Reshaping a minibinder against a ribonuclease P protein

A tryptophan set between two prolines was the landmark of this site. It lay in a glutamate-rich loop of the target, the protein component of ribonuclease P from Rhodobacterales, and a 67-residue minibinder faced it with two helices and their connecting loop. All structures and effects on binding described here were computed, not measured.

Target sequence: MIKAPLLKPAALCPDAAGLLRIKDRPDFLRAARARKQPSPAFLLQARRRAETEPWPAEAIRVGFTCSKKVGNAVARNRAKRRLREIARLCLPHLGKPGWDYVLIGKAGATATRDFTRLQDDLRDALTRIHTSRRRGPPPDPAGAPQP

Starting binder: QISKRELIRRAKEYQSRLYRRARAEGFSRRSQREIRRFARFFRRLLRIYEREGPEEAERELREYISQ

A model of the two together, with the target as the first chain:
Amino acid sequence: MIKAPLLKPAALCPDAAGLLRIKDRPDFLRAARARKQPSPAFLLQARRRAETEPWPAEAIRVGFTCSKKVGNAVARNRAKRRLREIARLCLPHLGKPGWDYVLIGKAGATATRDFTRLQDDLRDALTRIHTSRRRGPPPDPAGAPQP
Amino acid sequence: QISKRELIRRAKEYQSRLYRRARAEGFSRRSQREIRRFARFFRRLLRIYEREGPEEAERELREYISQ
């Protein structure tokens, strides 16, 4: 337990942490075709943005998805809130400038896992996705945007 | 005539200045709105380039920057 709060957490200030939100479906699709890192309570996707994208080159962006498989609306909202909170705590320090991250909730686990463990999960996932052995050959051409 | 690549480079230079200012202000609500506003403009700028041509796009960018 060496994860002391860095300063007063900005529980309602995702933008104060310097994170921009991913809101557009095409950006979620681009992340889905990029790097992935499994975690006990969510899936992490990460991709580097191109210069033609309309966001500042230095910005870190984050998006959240929870399918109906995560549960009813209450469960989905709770899962999303928890993912937003760990993102605010971890991404300003462990995310890379110019990257998009997507956190995808898992049925049951996202809403119920111990919060400290959930935060550690994201810290570990970010470390692994940026030092991943999967930096080898890029995905098959089937992973490129459709012809 | 300005190339699409050069238009994007100039737009990105301005966007970097907006972002640096936002960071210096601690990402105030106002500065975040400015970033999102420019993102919408940037998408529109690329459409203007494609539909109306390089000269109109360059004019629009100049006007946005000098406001």

In the starting model, the binder's first helix ran along the target loop around Trp55. Binder Lys12 hydrogen-bonded to the backbone of target Glu53 and Trp55, Gln15 to the backbone of target Pro54, and Ser16 to target Glu58, while Tyr19 rested on target Pro56, Glu58 and Ala59. From the second helix, Ile35, Ala39 and Phe42 leaned on the same loop, and Arg43 paired with target Asp24. Each variant was built on the best design so far, the incumbent, and judged against it.

Swapping glutamine 15 to valine, in the first helix, rendered the binder far less potent in its predicted binding. Glutamine had bonded to the backbone of target Pro54 and lain against Trp55 and Pro56, whereas valine reached only Pro56. The binder shifted, and its Lys12 and Ser16 lost their hydrogen bonds to target Trp55 and Glu58, respectively. Valine branches close to the backbone and is a poor helix former, so its shape may have been awkward here.

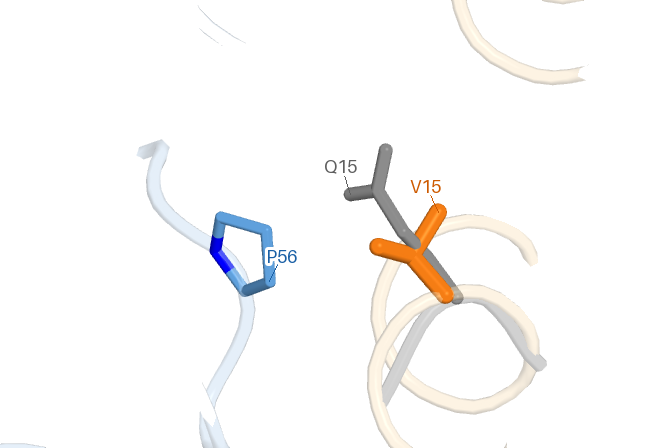
Glutamine 15 to valine beside target Pro56, with the old binder laid onto the new pose, the old side chain gray, the new one orange and the target's residues blue. Dashes in these pictures mark polar contacts in a single prediction; some don't hold up in repeat predictions, and the text doesn't count them.

Versus the incumbent, the glutamine 15 to phenylalanine variant was predicted to be much the weaker binder. It could not be placed reliably on the target, so there were no new contacts to read. A rigid aromatic ring may have been hard to accommodate so close to the target loop.

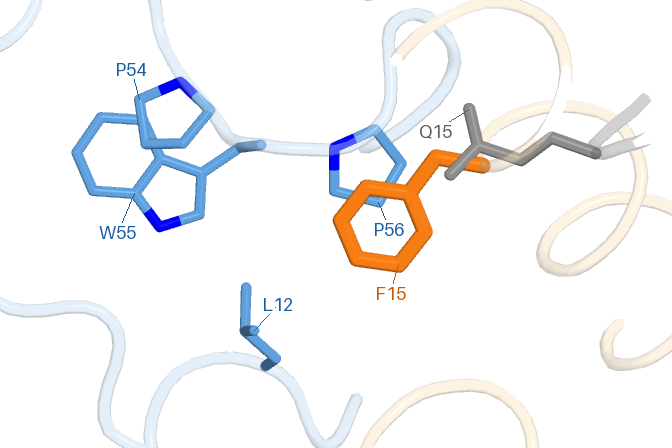
Glutamine 15 to phenylalanine, with target Leu12, Pro54, Trp55 and Pro56.

The arginine 36 to glutamate swap, in the second helix, enhanced computed affinity for the target. Arginine had held a positive charge near target Lys23, which is also positive, and glutamate formed a salt bridge with that lysine instead. Relief of the repulsion, the new attraction, or both could account for the gain. This variant became the incumbent.

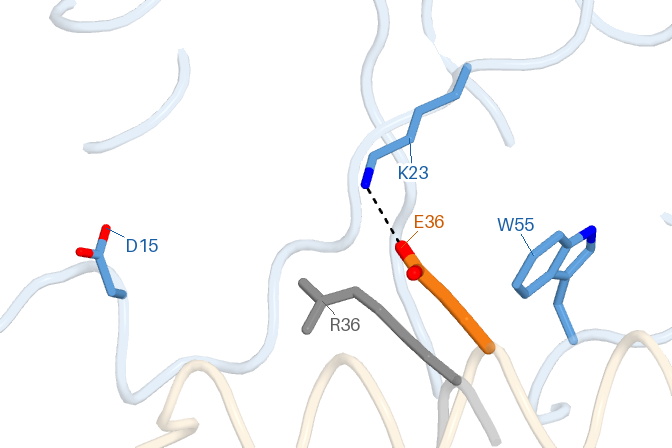
Arginine 36 to glutamate, with target Asp15, Lys23 and Trp55.

In the alanine 39 to glutamate variant, the binder's modelled hold on the target was far weaker. Alanine's methyl group had nestled from the second helix against target Pro54 and Trp55. Glutamate lay against target Leu12 in a shifted pose, and binder Gln15 and Ser16 lost their hydrogen bonds to the loop. A new salt bridge from binder Arg20 to target Glu58 did not make up the difference. A long, charged side chain probably suited those proline and tryptophan rings poorly.

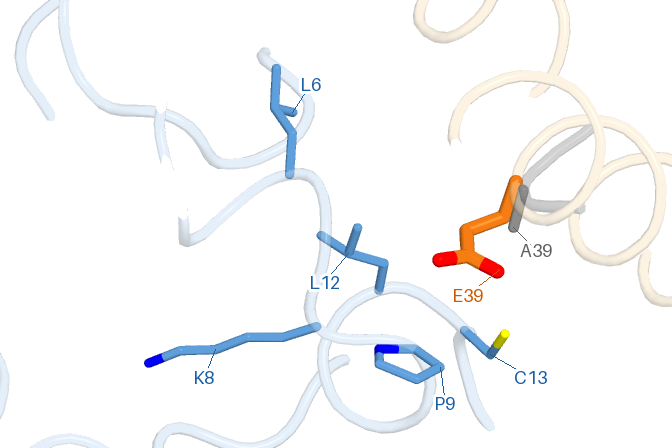
Alanine 39 to glutamate, with the old binder laid onto the new pose near target Lys8, Pro9, Leu12 and Cys13.

It seemed from the prediction that lysine 12 to isoleucine left affinity far lower. Lysine's long, flexible chain had reached from the first helix to hydrogen-bond with the backbone of target Glu53 and Trp55. Isoleucine's side chain cannot make such bonds, and it settled against target Leu12 and Pro56 as the binder took up a different pose. Loops often expose backbone carbonyls, and the lysine likely used them to keep the binder in register.

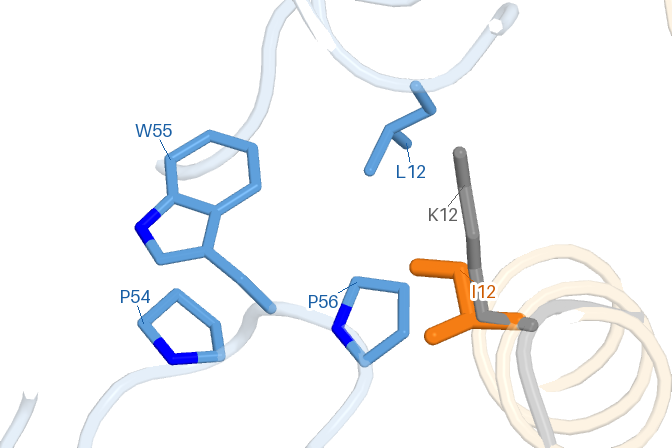
Lysine 12 to isoleucine, with the old binder laid onto the new pose near target Leu12, Pro54, Trp55 and Pro56.

Changing alanine 39 to valine rendered the binder neither clearly more nor less potent in the prediction, and the swap was not kept. Valine touched target Pro54 and Trp55, as alanine had. Elsewhere, binder Arg20 gained a salt bridge with target Glu58 while binder Glu36 lost its bridge to target Lys23. Set beside the glutamate result, this suggested that position 39 could take a little more bulk if it stayed nonpolar.

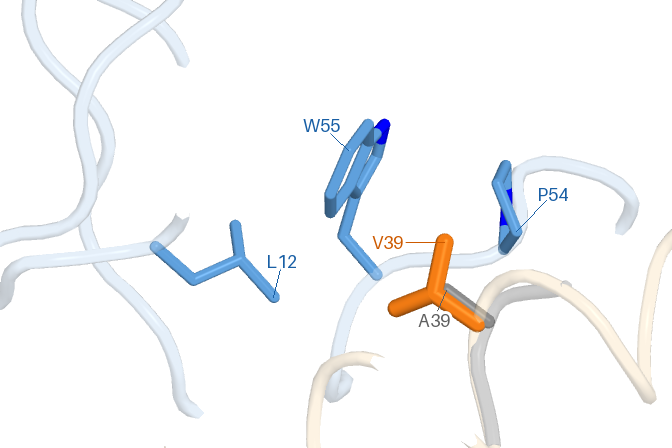
Alanine 39 to valine, with the old binder laid onto the new pose near target Leu12, Pro54 and Trp55.

Against the incumbent, the tyrosine 19 to tryptophan variant was predicted to be about an equally good binder. In the incumbent, this first-helix tyrosine hydrogen-bonded to the backbone of target Gly18 and covered Pro56, Glu58 and Ala59. Tryptophan gave up the bond but covered the same patch and extended to target Leu20. The wider ring perhaps repaid what was lost, and tyrosine stayed.

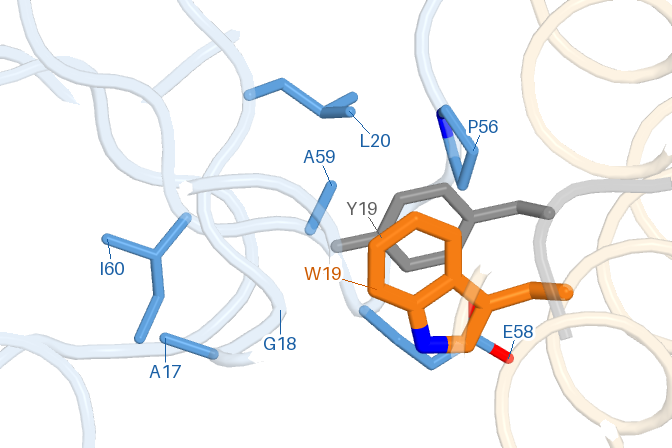
Tyrosine 19 to tryptophan, with target Gly18, Leu20, Pro56, Glu58 and Ala59.

The serine 16 to tyrosine swap, also in the first helix, sharply reduced predicted affinity. Serine had hydrogen-bonded to target Glu58, which tyrosine merely grazed, and binder Phe42 came away from target Thr52 and Glu53. Both side chains carry a hydroxyl, but tyrosine holds it much farther from the helix, probably too far to serve the same partner.

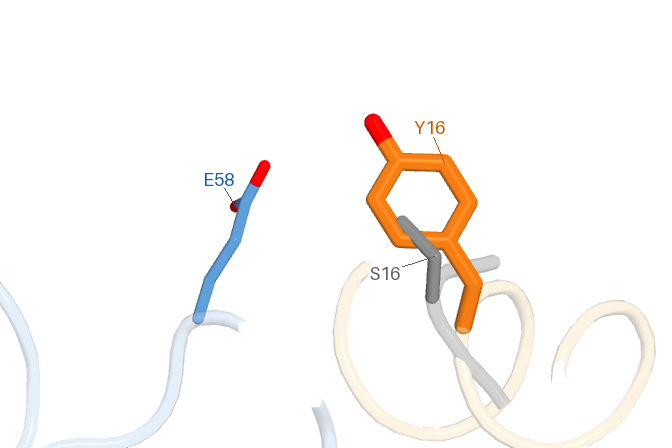
Serine 16 to tyrosine beside target Glu58.

In the glutamine 15 to alanine variant, the binder's computed hold on the target was stronger, and the swap was carried forward. Alanine touched only target Pro56, giving up the hydrogen bond to Pro54, while binder Glu36 gained contact with target Trp55. That bond was evidently dispensable, so its loss alone could not explain the valine result. Small, unbranched and at ease in a helix, alanine may have let the surfaces meet more comfortably.

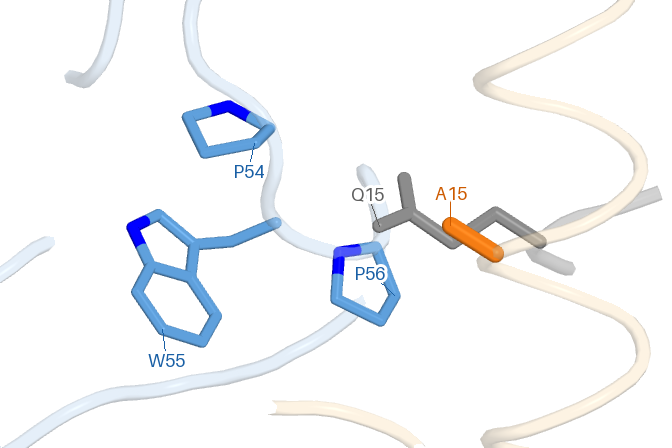
Glutamine 15 to alanine, with target Pro54, Trp55 and Pro56.

Phenylalanine 27 to leucine, in the binder's connecting loop, appeared to leave predicted affinity about where it was. Phenylalanine had lain across target Asp15, Gly18, Leu19 and Leu20. Leucine kept all but Leu19, and binder Tyr19 picked up contact with target Leu20. A nonpolar side chain seemed sufficient without an aromatic ring, but the incumbent stood.

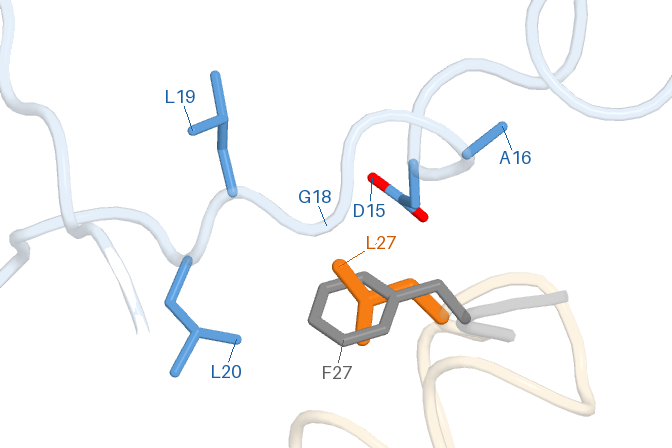
Phenylalanine 27 to leucine, with target Asp15, Gly18, Leu19 and Leu20.

Swapping arginine 29 to histidine made the binder neither noticeably more nor less potent in its modelled binding. At this position, early in the second helix, neither side chain kept up any contact with the target, which plausibly explained the indifference. Arginine was retained.

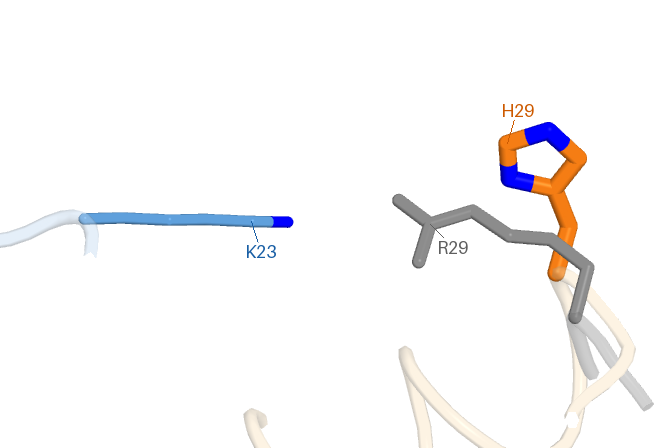
Arginine 29 to histidine, shown with target Lys23.

Compared with the incumbent, the variant combining isoleucine 8 to lysine with phenylalanine 42 to tryptophan was expected to be much the weaker binder. In the first helix, isoleucine had only brushed target Glu51 and Thr52, and lysine only brushed Thr52. In the second, phenylalanine had rested on target Thr52, Glu53 and Pro54, and tryptophan lost Thr52. These modest differences did not explain so large a drop, and neither swap was tested alone.

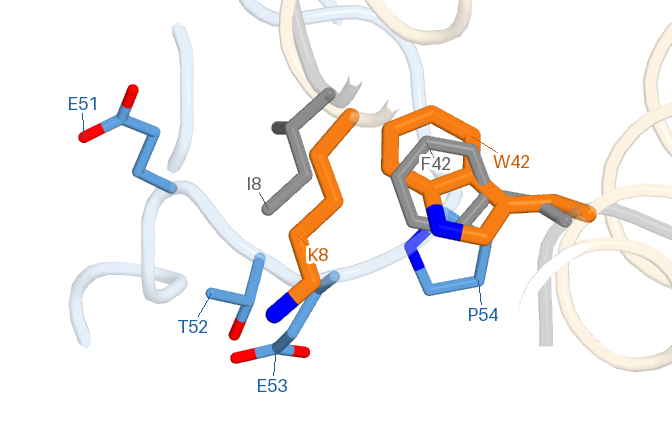
Isoleucine 8 to lysine and phenylalanine 42 to tryptophan, with target Glu51, Thr52, Glu53 and Pro54.

The alanine 15 to tyrosine swap reduced modelled affinity. Tyrosine restored a hydrogen bond to the backbone of target Pro54 and spread over Pro54, Trp55 and Pro56. However, binder Ile35 lost touch with target Trp55 and Pro56, and binder Phe27 with target Leu19. The large ring seemed to win its own contacts at its neighbours' expense, a reason to judge any swap across the whole interface.

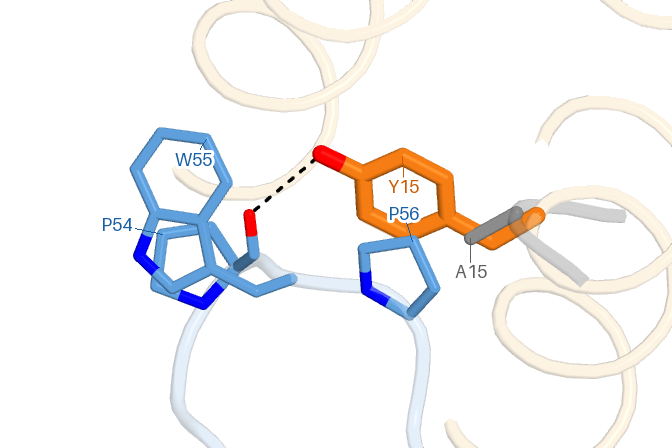
Alanine 15 to tyrosine, with the old binder laid onto the new pose near target Pro54, Trp55 and Pro56.

In the variant pairing serine 16 to arginine with tyrosine 19 to lysine, the binder's predicted hold was far weaker. No trustworthy arrangement of the complex emerged. Positive charges might look attractive near target Glu58, but these replaced the serine that bonded to it and the ring that spanned target Gly18, Pro56, Glu58 and Ala59. Either loss, or both, could have been responsible.

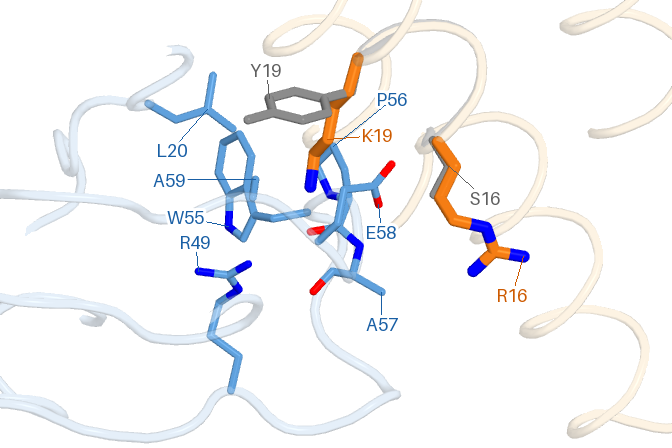
Serine 16 to arginine and tyrosine 19 to lysine, with the variant laid onto the earlier design's pose near target Leu20, Pro56, Glu58 and Ala59.

Arginine 23 to leucine together with glutamate 36 to proline appeared to leave computed affinity higher, and both swaps entered the incumbent. In the first helix, arginine had skimmed target Ala16, Ala17 and Gly18, and leucine made similarly faint contact with target Ala10 and Gly18. Proline stayed against target Trp55 but gave up the salt bridge to target Lys23. Binder Arg20 meanwhile gained a bridge to target Glu58. Neither swap could be credited alone, though the result hinted that the earlier gain at position 36 owed something to simply removing a positive charge.

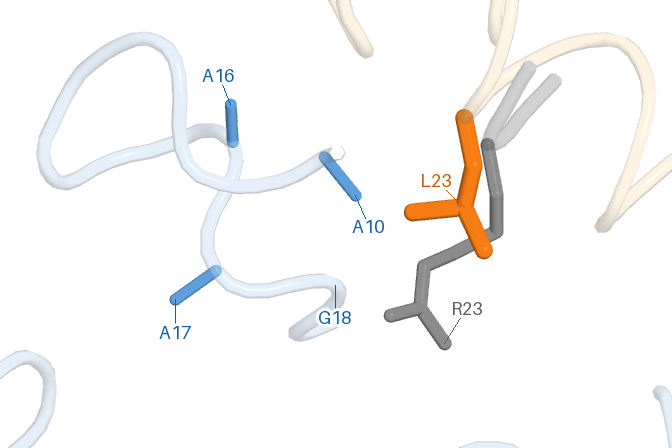
Arginine 23 to leucine, with target Ala10, Ala16, Ala17 and Gly18.

Changing lysine 12 to tyrosine and tyrosine 19 to isoleucine rendered the binder far less potent in the prediction, and its position on the target became uncertain. The pair removed the side chains that had bonded to the backbone of target Glu53, Trp55 and Gly18, along with the ring that covered target Leu20 and Pro56. The drop agreed with the earlier sensitivity of binder Lys12, but could not be divided between the swaps.

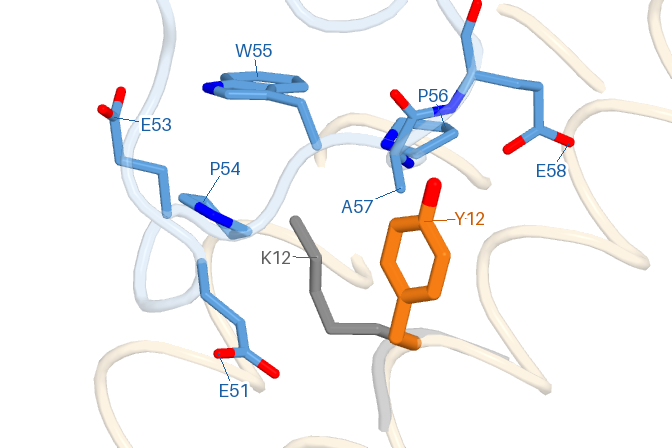
Lysine 12 to tyrosine, with the variant laid onto the earlier design's pose near target Glu53, Pro54, Trp55 and Pro56.

The best design overall carried glutamine 15 to alanine, arginine 23 to leucine and arginine 36 to proline, the last by way of glutamate. It was predicted to bind far better than the starting design, and its interface was modelled with confidence.

Final binder: QISKRELIRRAKEYASRLYRRALAEGFSRRSQREIPRFARFFRRLLRIYEREGPEEAERELREYISQ

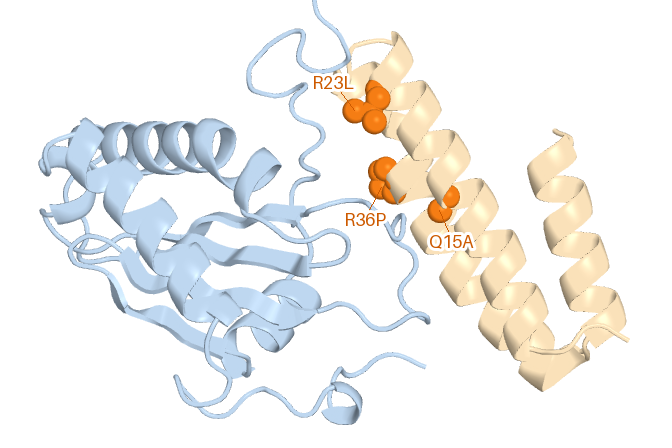
The whole final complex, with the target pale blue, the binder pale orange and the side chains that differ from the start as orange spheres.

For this target, the predictions favored a binder that combined well-placed hydrogen bonds with a close nonpolar fit around the tryptophan loop. On the first helix, that meant lysine at 12 for the backbone of target Glu53 and Trp55, a small serine at 16 for target Glu58, and an aromatic ring at 19, either tyrosine or tryptophan, over target Pro56. Binder Arg20 added a salt bridge to target Glu58. Phenylalanine or leucine at binder position 27 covered target Gly18 and Leu20, while binder Ile35, Pro36 and Phe42 lined the loop from target Thr52 to Pro56, although their separate contributions were not isolated.

Facing the target's tryptophan and its flanking prolines, the predictions favored small side chains: alanine at binder position 15, and alanine or valine at 39. They argued against valine or aromatic rings at 15, glutamate at 39, bulk at 16, giving up the lysine at 12, and a positive charge at 36 beside target Lys23.